# An antibody Fv against VNG_2274C

The binder covers a mostly helical, arginine-rich face of the UPF0213 protein VNG_2274C, along with the edge of a neighbouring strand. All structures and binding effects here are computed, and only experiments could confirm them.

Target: MHHVYVIECSDGTYYTGYTTDVQRRVAEHNAGDGAKYTRGRTPVTLRHTESFDSKSEAMRREYRIKQLSRAQKEALF

Starting Fv: VH: EVKLEESGGGLVQPGGSMKLSCVASGFTDDDYRINWVRQSPEKGLEWVAEILVLGEEDVTYYAESVKGRFTISSDKSKRSVYLQMNNLRAEDTGIYFCSLDRNLILYWGQGTLVTVSS VL: QAVVTQESALTTSPGETVTLTCRSSTGRVELVLQVNWVQEKPDHLFTGLIGGATNRAPGVPARFSGSLIGDKAALTITGAQTDDEAIYFCALHGRRNMVFGGGTKLTVL

Here is the predicted structure of the unmutated complex.
């Protein structure tokens, strides 16, 4: 199962990512082992997830969500 | 300013092949999505294929009407996308546009005419 | 395969407000913000107007606005101008595809 997720960083900004395990990935972010962007912006809080049968569909959706404004991302929550 | 330029259209017989090119400029995004869309009097606008250019494993999708006959590909260093069209049919006739999907907006080229006729 | 339906033609007058609609055969516009509006002028000149259902493209006049209303997407032109006479297409994004409507011919008399 493939997931796209949106987390809120400690500075109030959002980060969109892909994973096969959302809980593990959030823990990695909070441990400083996540993405470069989220280092120094912990703790992060999960706001949104979407699940897909294929990696290709998830990556296509991740790209779309990354293009959204702050307000548009919040509409997904 | 985003610009898209299609080329490679022309006249071809049924069963033939043709390769279209799209050059995209005026943006610096590392990853980007390009669609091929065609226009005909009978079907209006019809989405044909898309490519999400990621550099390592590009993501592609095709309309059912073209699967197995058309292949979308990219050259990221040239900001170019290609549509290889094989086993062409009369119903593939139309004006082919490449369209950049960027920041939620579709940017369009001027199109290139493909005519499939005996 | 979803079918996207638009009014085939609408007529308005300069200064009037007109709303074009777009709906899916499934009765849903999948998740807000997956709608594009595109204008076609002669000869095959396409301009993206609205993306994400509501976001106006750079340089597009403020009289164009996009919205979601129930199971439909809408393009509203507030204070139509003669130069707004064109064909307007909506596009809906599926999981693995994109589907265009048949287009609305807007006449401004």
């Amino acid at each position: 199962m493939h997931h796209v997720y949106v987390i809120e960083c400690s500075d109030g900004t959002y980060y969109t990512g892909y994973t096969t395990d959302v809980q593990r990935r959030v823990a990695e972010h909070n441990a400083g082992d996540g993405a470069k962007y989220t280092r120094g912006r912990t703790p992060v809080t999960l706001r949104h997830t979407e699940s897909f049968d294929s990696k290709s569909e998830a990556m296509r959706r991740e790209y779309r969500i990354k293009q959204l404004s702050r307000a548009q991302k919040e509409a997904l929550f | 300013e985003v610009k898209l330029e299609e080329s490679g259209g022309g006249l071809v017989q049924p069963g033939g092949s043709m390769k279209l090119s799209c050059v995209a400029s005026g943006f610096t995004d590392d990853d980007y999505r390009i669609n091929w869309v065609r226009q005909s009097p009978e079907k209006g606008l019809e989405w044909v294929a898309e490519i999400l250019v990621l550099g390592e494993e590009d993501v592609t999708y095709y309309a059912e009407s073209v699967k197995g006959r058309f292949t979308i590909s990219s050259d990221k260093s040239k900001r170019s996308v290609y549509l290889q069209m094989n086993n062409l049919r009369a119903e593939d006739t139309g004006i082919y546009f490449c369209s950049l999907d960027r920041n939620l907006i579709l940017y369009w080229g001027q199109g290139t005419l493909v005519t499939v006729s005996s | 395969q979803a079918v996207v339906t638009q009014e085939s033609a609408l007529t308005t007058s300069p200064g009037e407000t007109v709303t074009l609609t777009c709906r899916s055969s499934t009765g849903r516009v999948e998740l807000v913000l997956q709608v594009n509006w595109v204008q076609e002028k002669p000869d095959h000149l396409f301009t993206g107007l609205i993306g994400g259902a509501t976001n106006r493209a750079p340089g597009v006049p403020a009289r164009f606005s996009g919205s979601l209303i129930g199971d439909k997407a809408a393009l509203t032109i507030t204070g139509a101008q003669t130069d707004d006479e064109a064909i307007y297409f909506c596009a809906l994004h599926g999981r693995r595809n994109m589907v265009f409507g048949g287009g609305t011919k807007l006449t401004v008399l």

Heavy-chain residues carry H:, light-chain residues L:, and target residues no prefix. Numbering is sequential along each chain.

## CDR-L1 and the target's arginines

Should the binder carry Q to E at position L:34, its predicted affinity rises sharply. The glutamine only grazes R61 and R64, whereas the glutamate forms salt bridges with both and packs against R64. An acid probably suits these two neighbouring positive charges, and this becomes the running best.

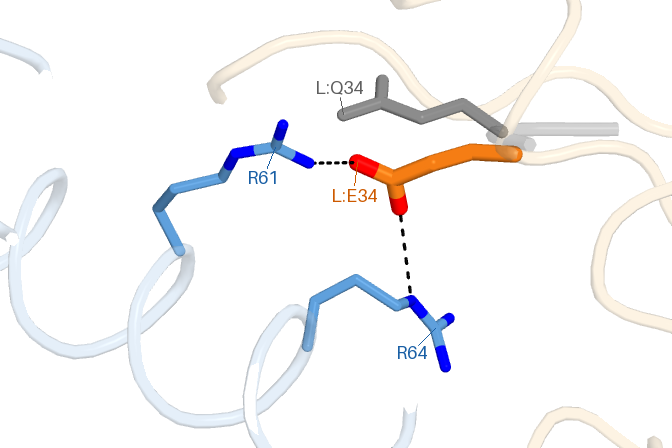
Q to E at L:34 beside R61 and R64, with the old side chain gray, the new one orange and target residues blue. Throughout, dashed lines are the polar contacts of just the one model drawn; only those that persist from model to model count as bonds in the text.

## Around the central helix

If the binder takes E to L at position H:50, D to E at H:101 and L to Y at H:104, it is predicted to bind far less strongly. No reliable pose emerges. The original residues provide salt bridges to R60 and R64 and packing against R64, Q67 and L68, so several supports are disturbed at once.

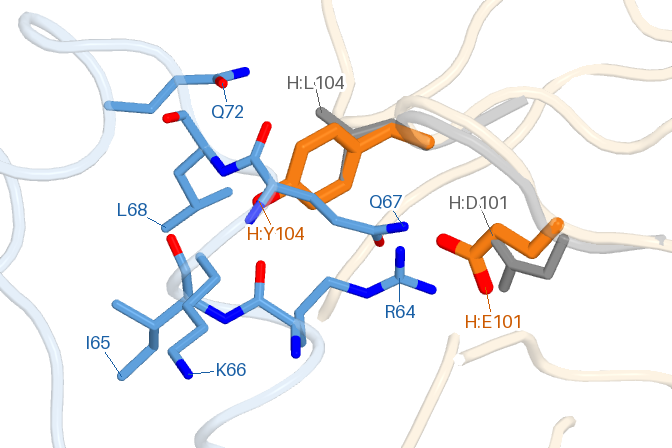
L to Y at H:104 and D to E at H:101, laid onto the earlier pose, near R64, Q67 and L68.

With N to L at position H:103, V to R at L:32 and R to I at L:95, modelled binding improves. Where the valine has no steady contact, L:R32 hydrogen-bonds to the backbone of A75 and L76, packs on L76 and makes a backbone hydrogen bond with R61. L:I95 keeps the contacts with F52 and R60 and adds packing on E57, while H:103 still just brushes Q67. The arginine's reach is a plausible, unisolated cause. All three carry forward.

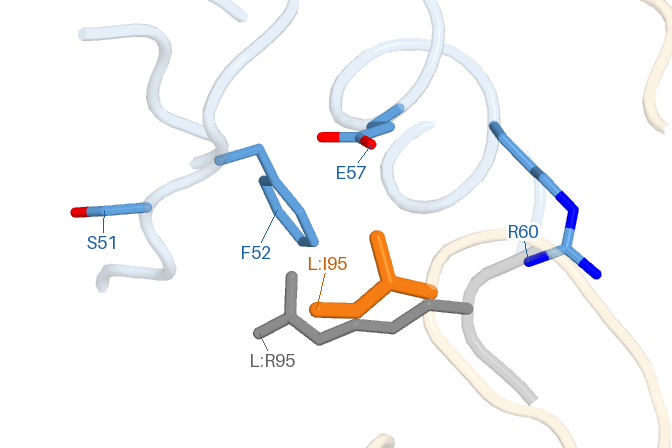
R to I at L:95 beside F52, E57 and R60.

Should the binder carry D to G at position H:31, R to G at H:33, L to V at H:103 and G to L at L:94, its computed affinity falls. H:G33 makes a backbone hydrogen bond with Y63 but has no side chain to pack against it, and H:Y61 loses its hydrogen bond to E57. Lost packing may outweigh the relief of removing an arginine near R60 and R64.

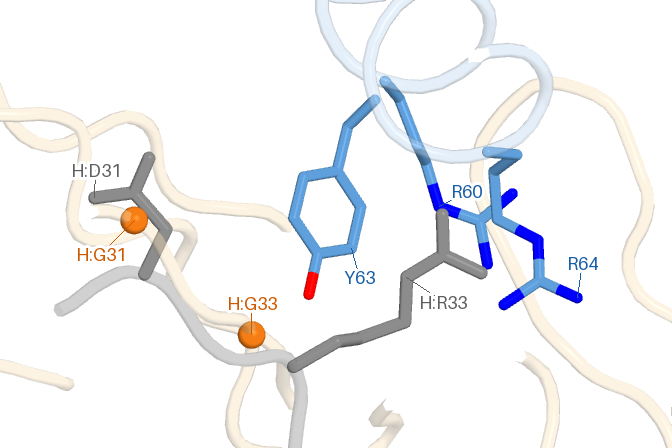
R to G at H:33 and D to G at H:31, with R60, Y63 and R64.

If the replacements are L to F at position H:52, L to D at H:104 and T to S at L:54, predicted binding is much weaker. The model cannot place the binder confidently. In the running best, H:L52 packs on R60 and Y63, and L:T54 hydrogen-bonds to Q72. Putting a charge at H:104, against the greasy L68, is one possible culprit.

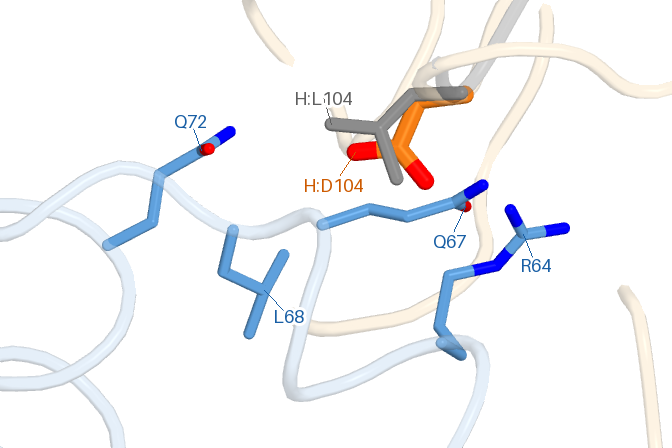
L to D at H:104, laid onto the earlier pose, with R64, Q67, L68 and Q72.

## The light-chain loops and the heavy-chain rim

With E to D at position H:50, T to Y at L:54, N to W at L:55 and R to K at L:96, modelled binding deteriorates badly. The salt bridges to R60 and E57 survive, though the shorter H:D50 no longer packs on R60. The two aromatics give up both hydrogen bonds from these positions to Q72, leaving only tryptophan packing, which suggests this amide prefers small polar partners.

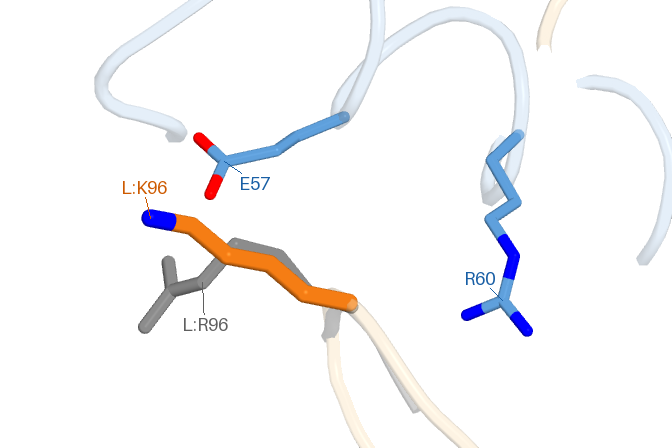
R to K at L:96 beside E57 and R60.

Should the binder carry R to A at position L:28, its expected affinity drops. Neither residue makes steady contact with the target, and the small shifts elsewhere offer no clear explanation.

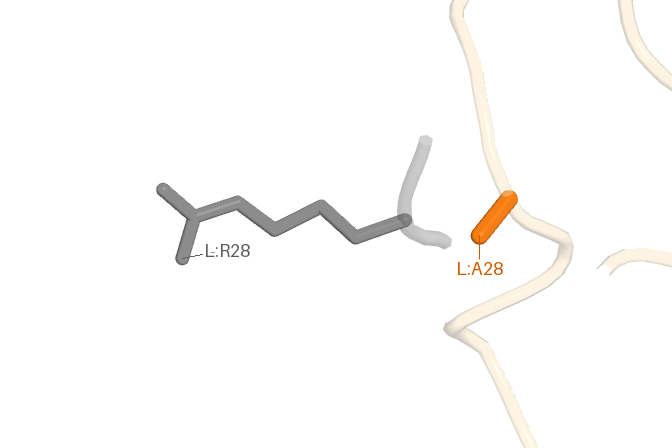
R to A at L:28, with no target residue close enough to draw.

If the binder takes Y to T at position H:32, L to P at H:54, V to I at H:59 and D to N at H:101, it is predicted to bind far more weakly. There is no dependable pose. Beforehand, H:L54 packs on M59, H:V59 packs on S56 and H:D101 pairs with R64. Proline might distort CDR-H2, but the effects cannot be separated.

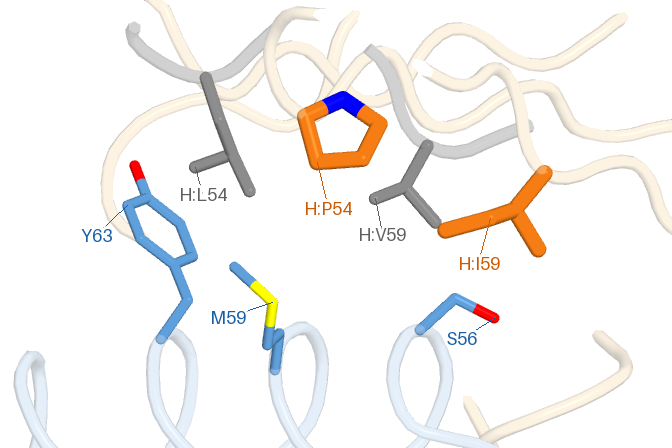
V to I at H:59 and L to P at H:54, with S56, M59 and Y63.

With L to N at position H:54 alone, computed binding falls steeply. Leucine packs against M59, which asparagine hardly reaches. The methionine seems to need a nonpolar neighbour.

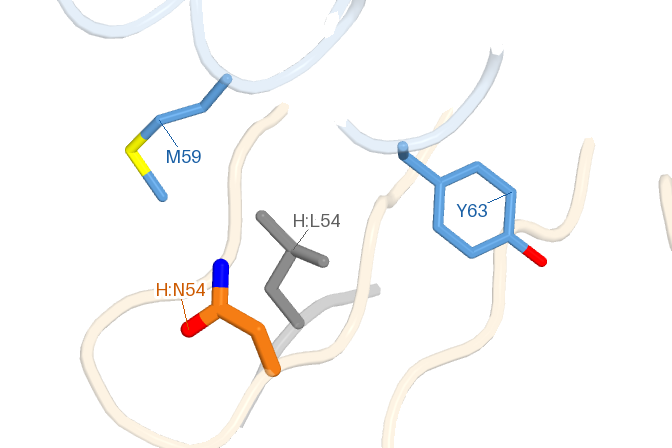
L to N at H:54 beside M59 and Y63.

Should the binder carry T to N at position L:54, its predicted affinity declines. The threonine's hydrogen bond to Q72 disappears, as does that of neighbouring L:N55. Polarity alone is apparently insufficient, and the geometry of the side chain matters too.

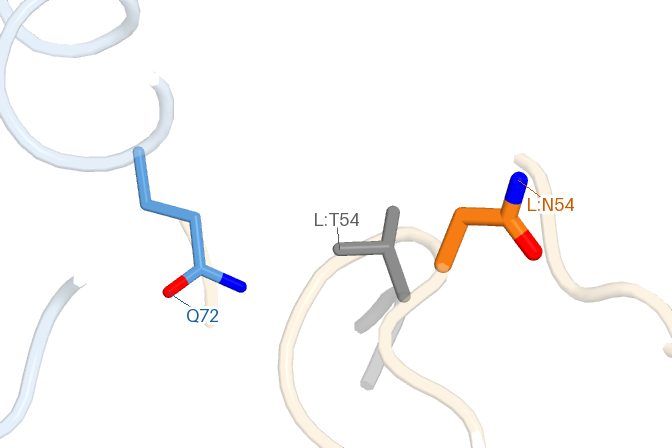
T to N at L:54 near Q72.

## CDR-H3 and CDR-H1

If the binder takes L to I at position H:104, it is expected to bind less strongly. Both isomers pack on R64, Q67 and L68, so the direct contacts do not explain this. Branching nearer the backbone may alter the fit, as L:N55 also lets go of Q72.

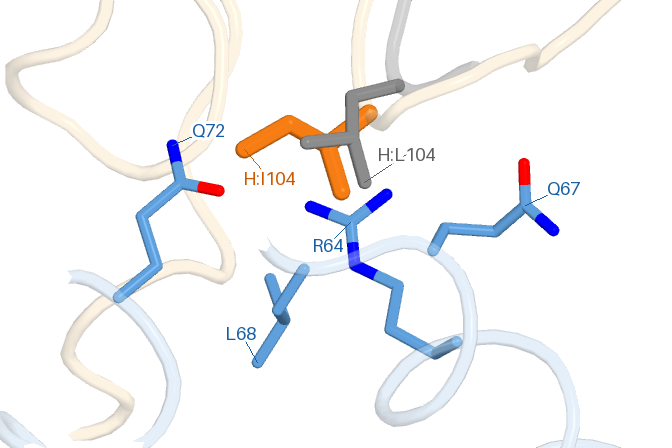
L to I at H:104 among R64, Q67, L68 and Q72.

With D to K at position H:31, R to M at H:33, D to S at H:101 and H to T at L:93, modelled binding improves. H:M33 keeps the packing on Y63, adds R64 and removes a positive charge close to R60 and R64. H:S101 trades the salt bridge to R64 for a hydrogen bond, L:T93 packs on R64 where histidine only grazes it, and H:31 stays peripheral. Less repulsion with better packing is a reasonable reading, though no replacement is tested alone. All four join the running best.

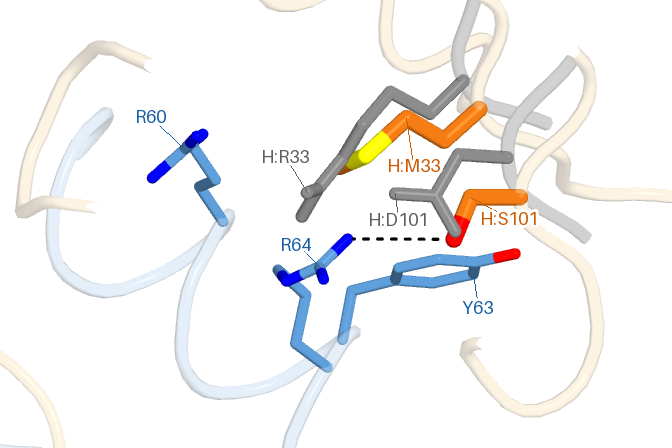
R to M at H:33 and D to S at H:101, with R60, Y63 and R64.

Should the binder carry Y to R at position H:32, its predicted affinity holds about steady. Either side chain only skims Y63, which probably explains the tolerance. The tyrosine stays.

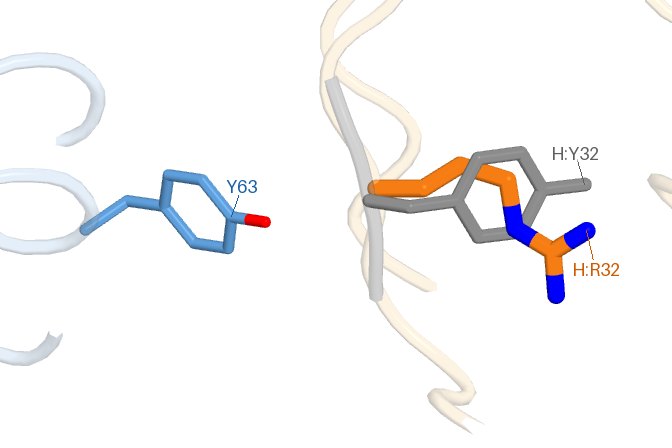
Y to R at H:32 near Y63.

If the replacements are K to Y at position H:31, Y to L at H:32, L to R at H:52 and L to T at L:31, predicted binding is far weaker. No trustworthy pose results. The first two positions are marginal contacts, but H:L52 packs on Y63 and L:L31 on F52 and R61. Losing those leucines, while adding a positive charge near R60, could be responsible.

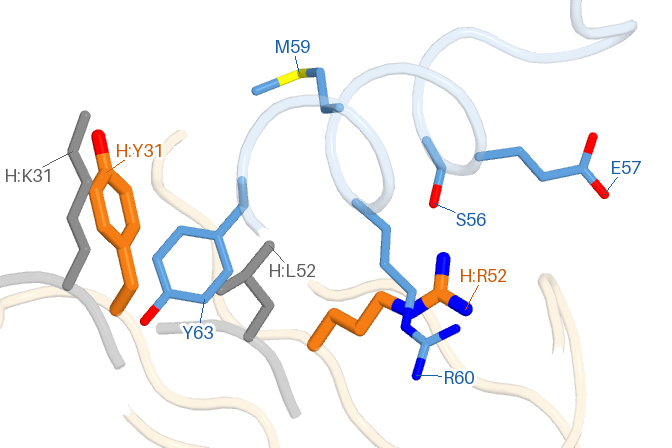
L to R at H:52 and K to Y at H:31, with M59, R60 and Y63.

With L to M at position H:103, computed binding is essentially unchanged. Methionine keeps the backbone hydrogen bond to Q67 and adds packing there without evident benefit, so the leucine stays.

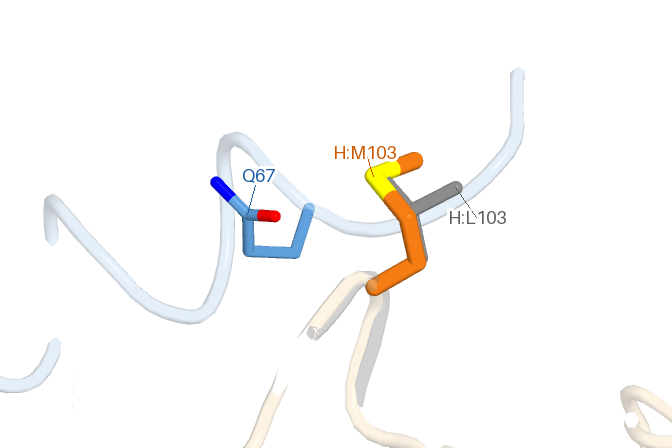
L to M at H:103 beside Q67.

## The whole interface

The overall best combines the replacements from rounds 1, 3 and 12. It has a confidently modelled interface and is predicted to bind far better than the starting Fv.

Final Fv: VH: EVKLEESGGGLVQPGGSMKLSCVASGFTDDKYMINWVRQSPEKGLEWVAEILVLGEEDVTYYAESVKGRFTISSDKSKRSVYLQMNNLRAEDTGIYFCSLSRLLILYWGQGTLVTVSS VL: QAVVTQESALTTSPGETVTLTCRSSTGRVELRLEVNWVQEKPDHLFTGLIGGATNRAPGVPARFSGSLIGDKAALTITGAQTDDEAIYFCALTGIRNMVFGGGTKLTVL

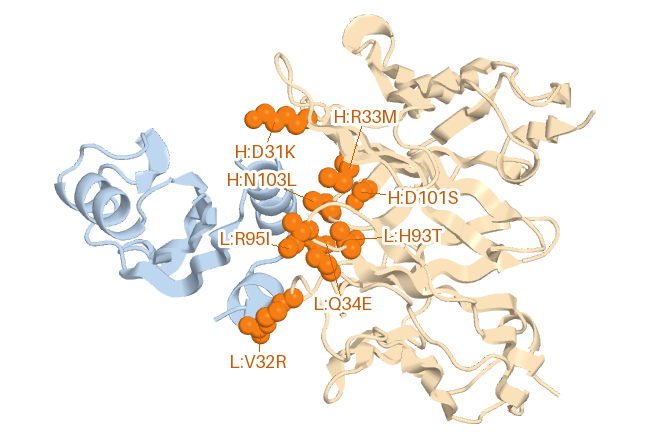
The final complex, with the target pale blue, the binder pale orange and side chains that differ from the start as orange spheres.

The predictions favor acids facing the target's arginines, most clearly L:E34 between R61 and R64, with H:E50 retained against R60. Around R64 they accommodate neutral partners in H:M33, H:S101 and L:T93. They favor leucine at H:54 for M59 and at H:104 for R64, Q67 and L68, and threonine at L:54 for Q72. With less direct evidence, they support nonpolar packing from H:L52, L:L31 and L:I95, and a long hydrogen-bond donor at L:32 reaching A75 and L76.

H:32 and H:103 tolerate some change. The predictions argue against a polar residue at H:54, reshaping H:L104 or removing L:R28, and more tentatively against bulky aromatics beside Q72 or positive charge next to R60 and R64.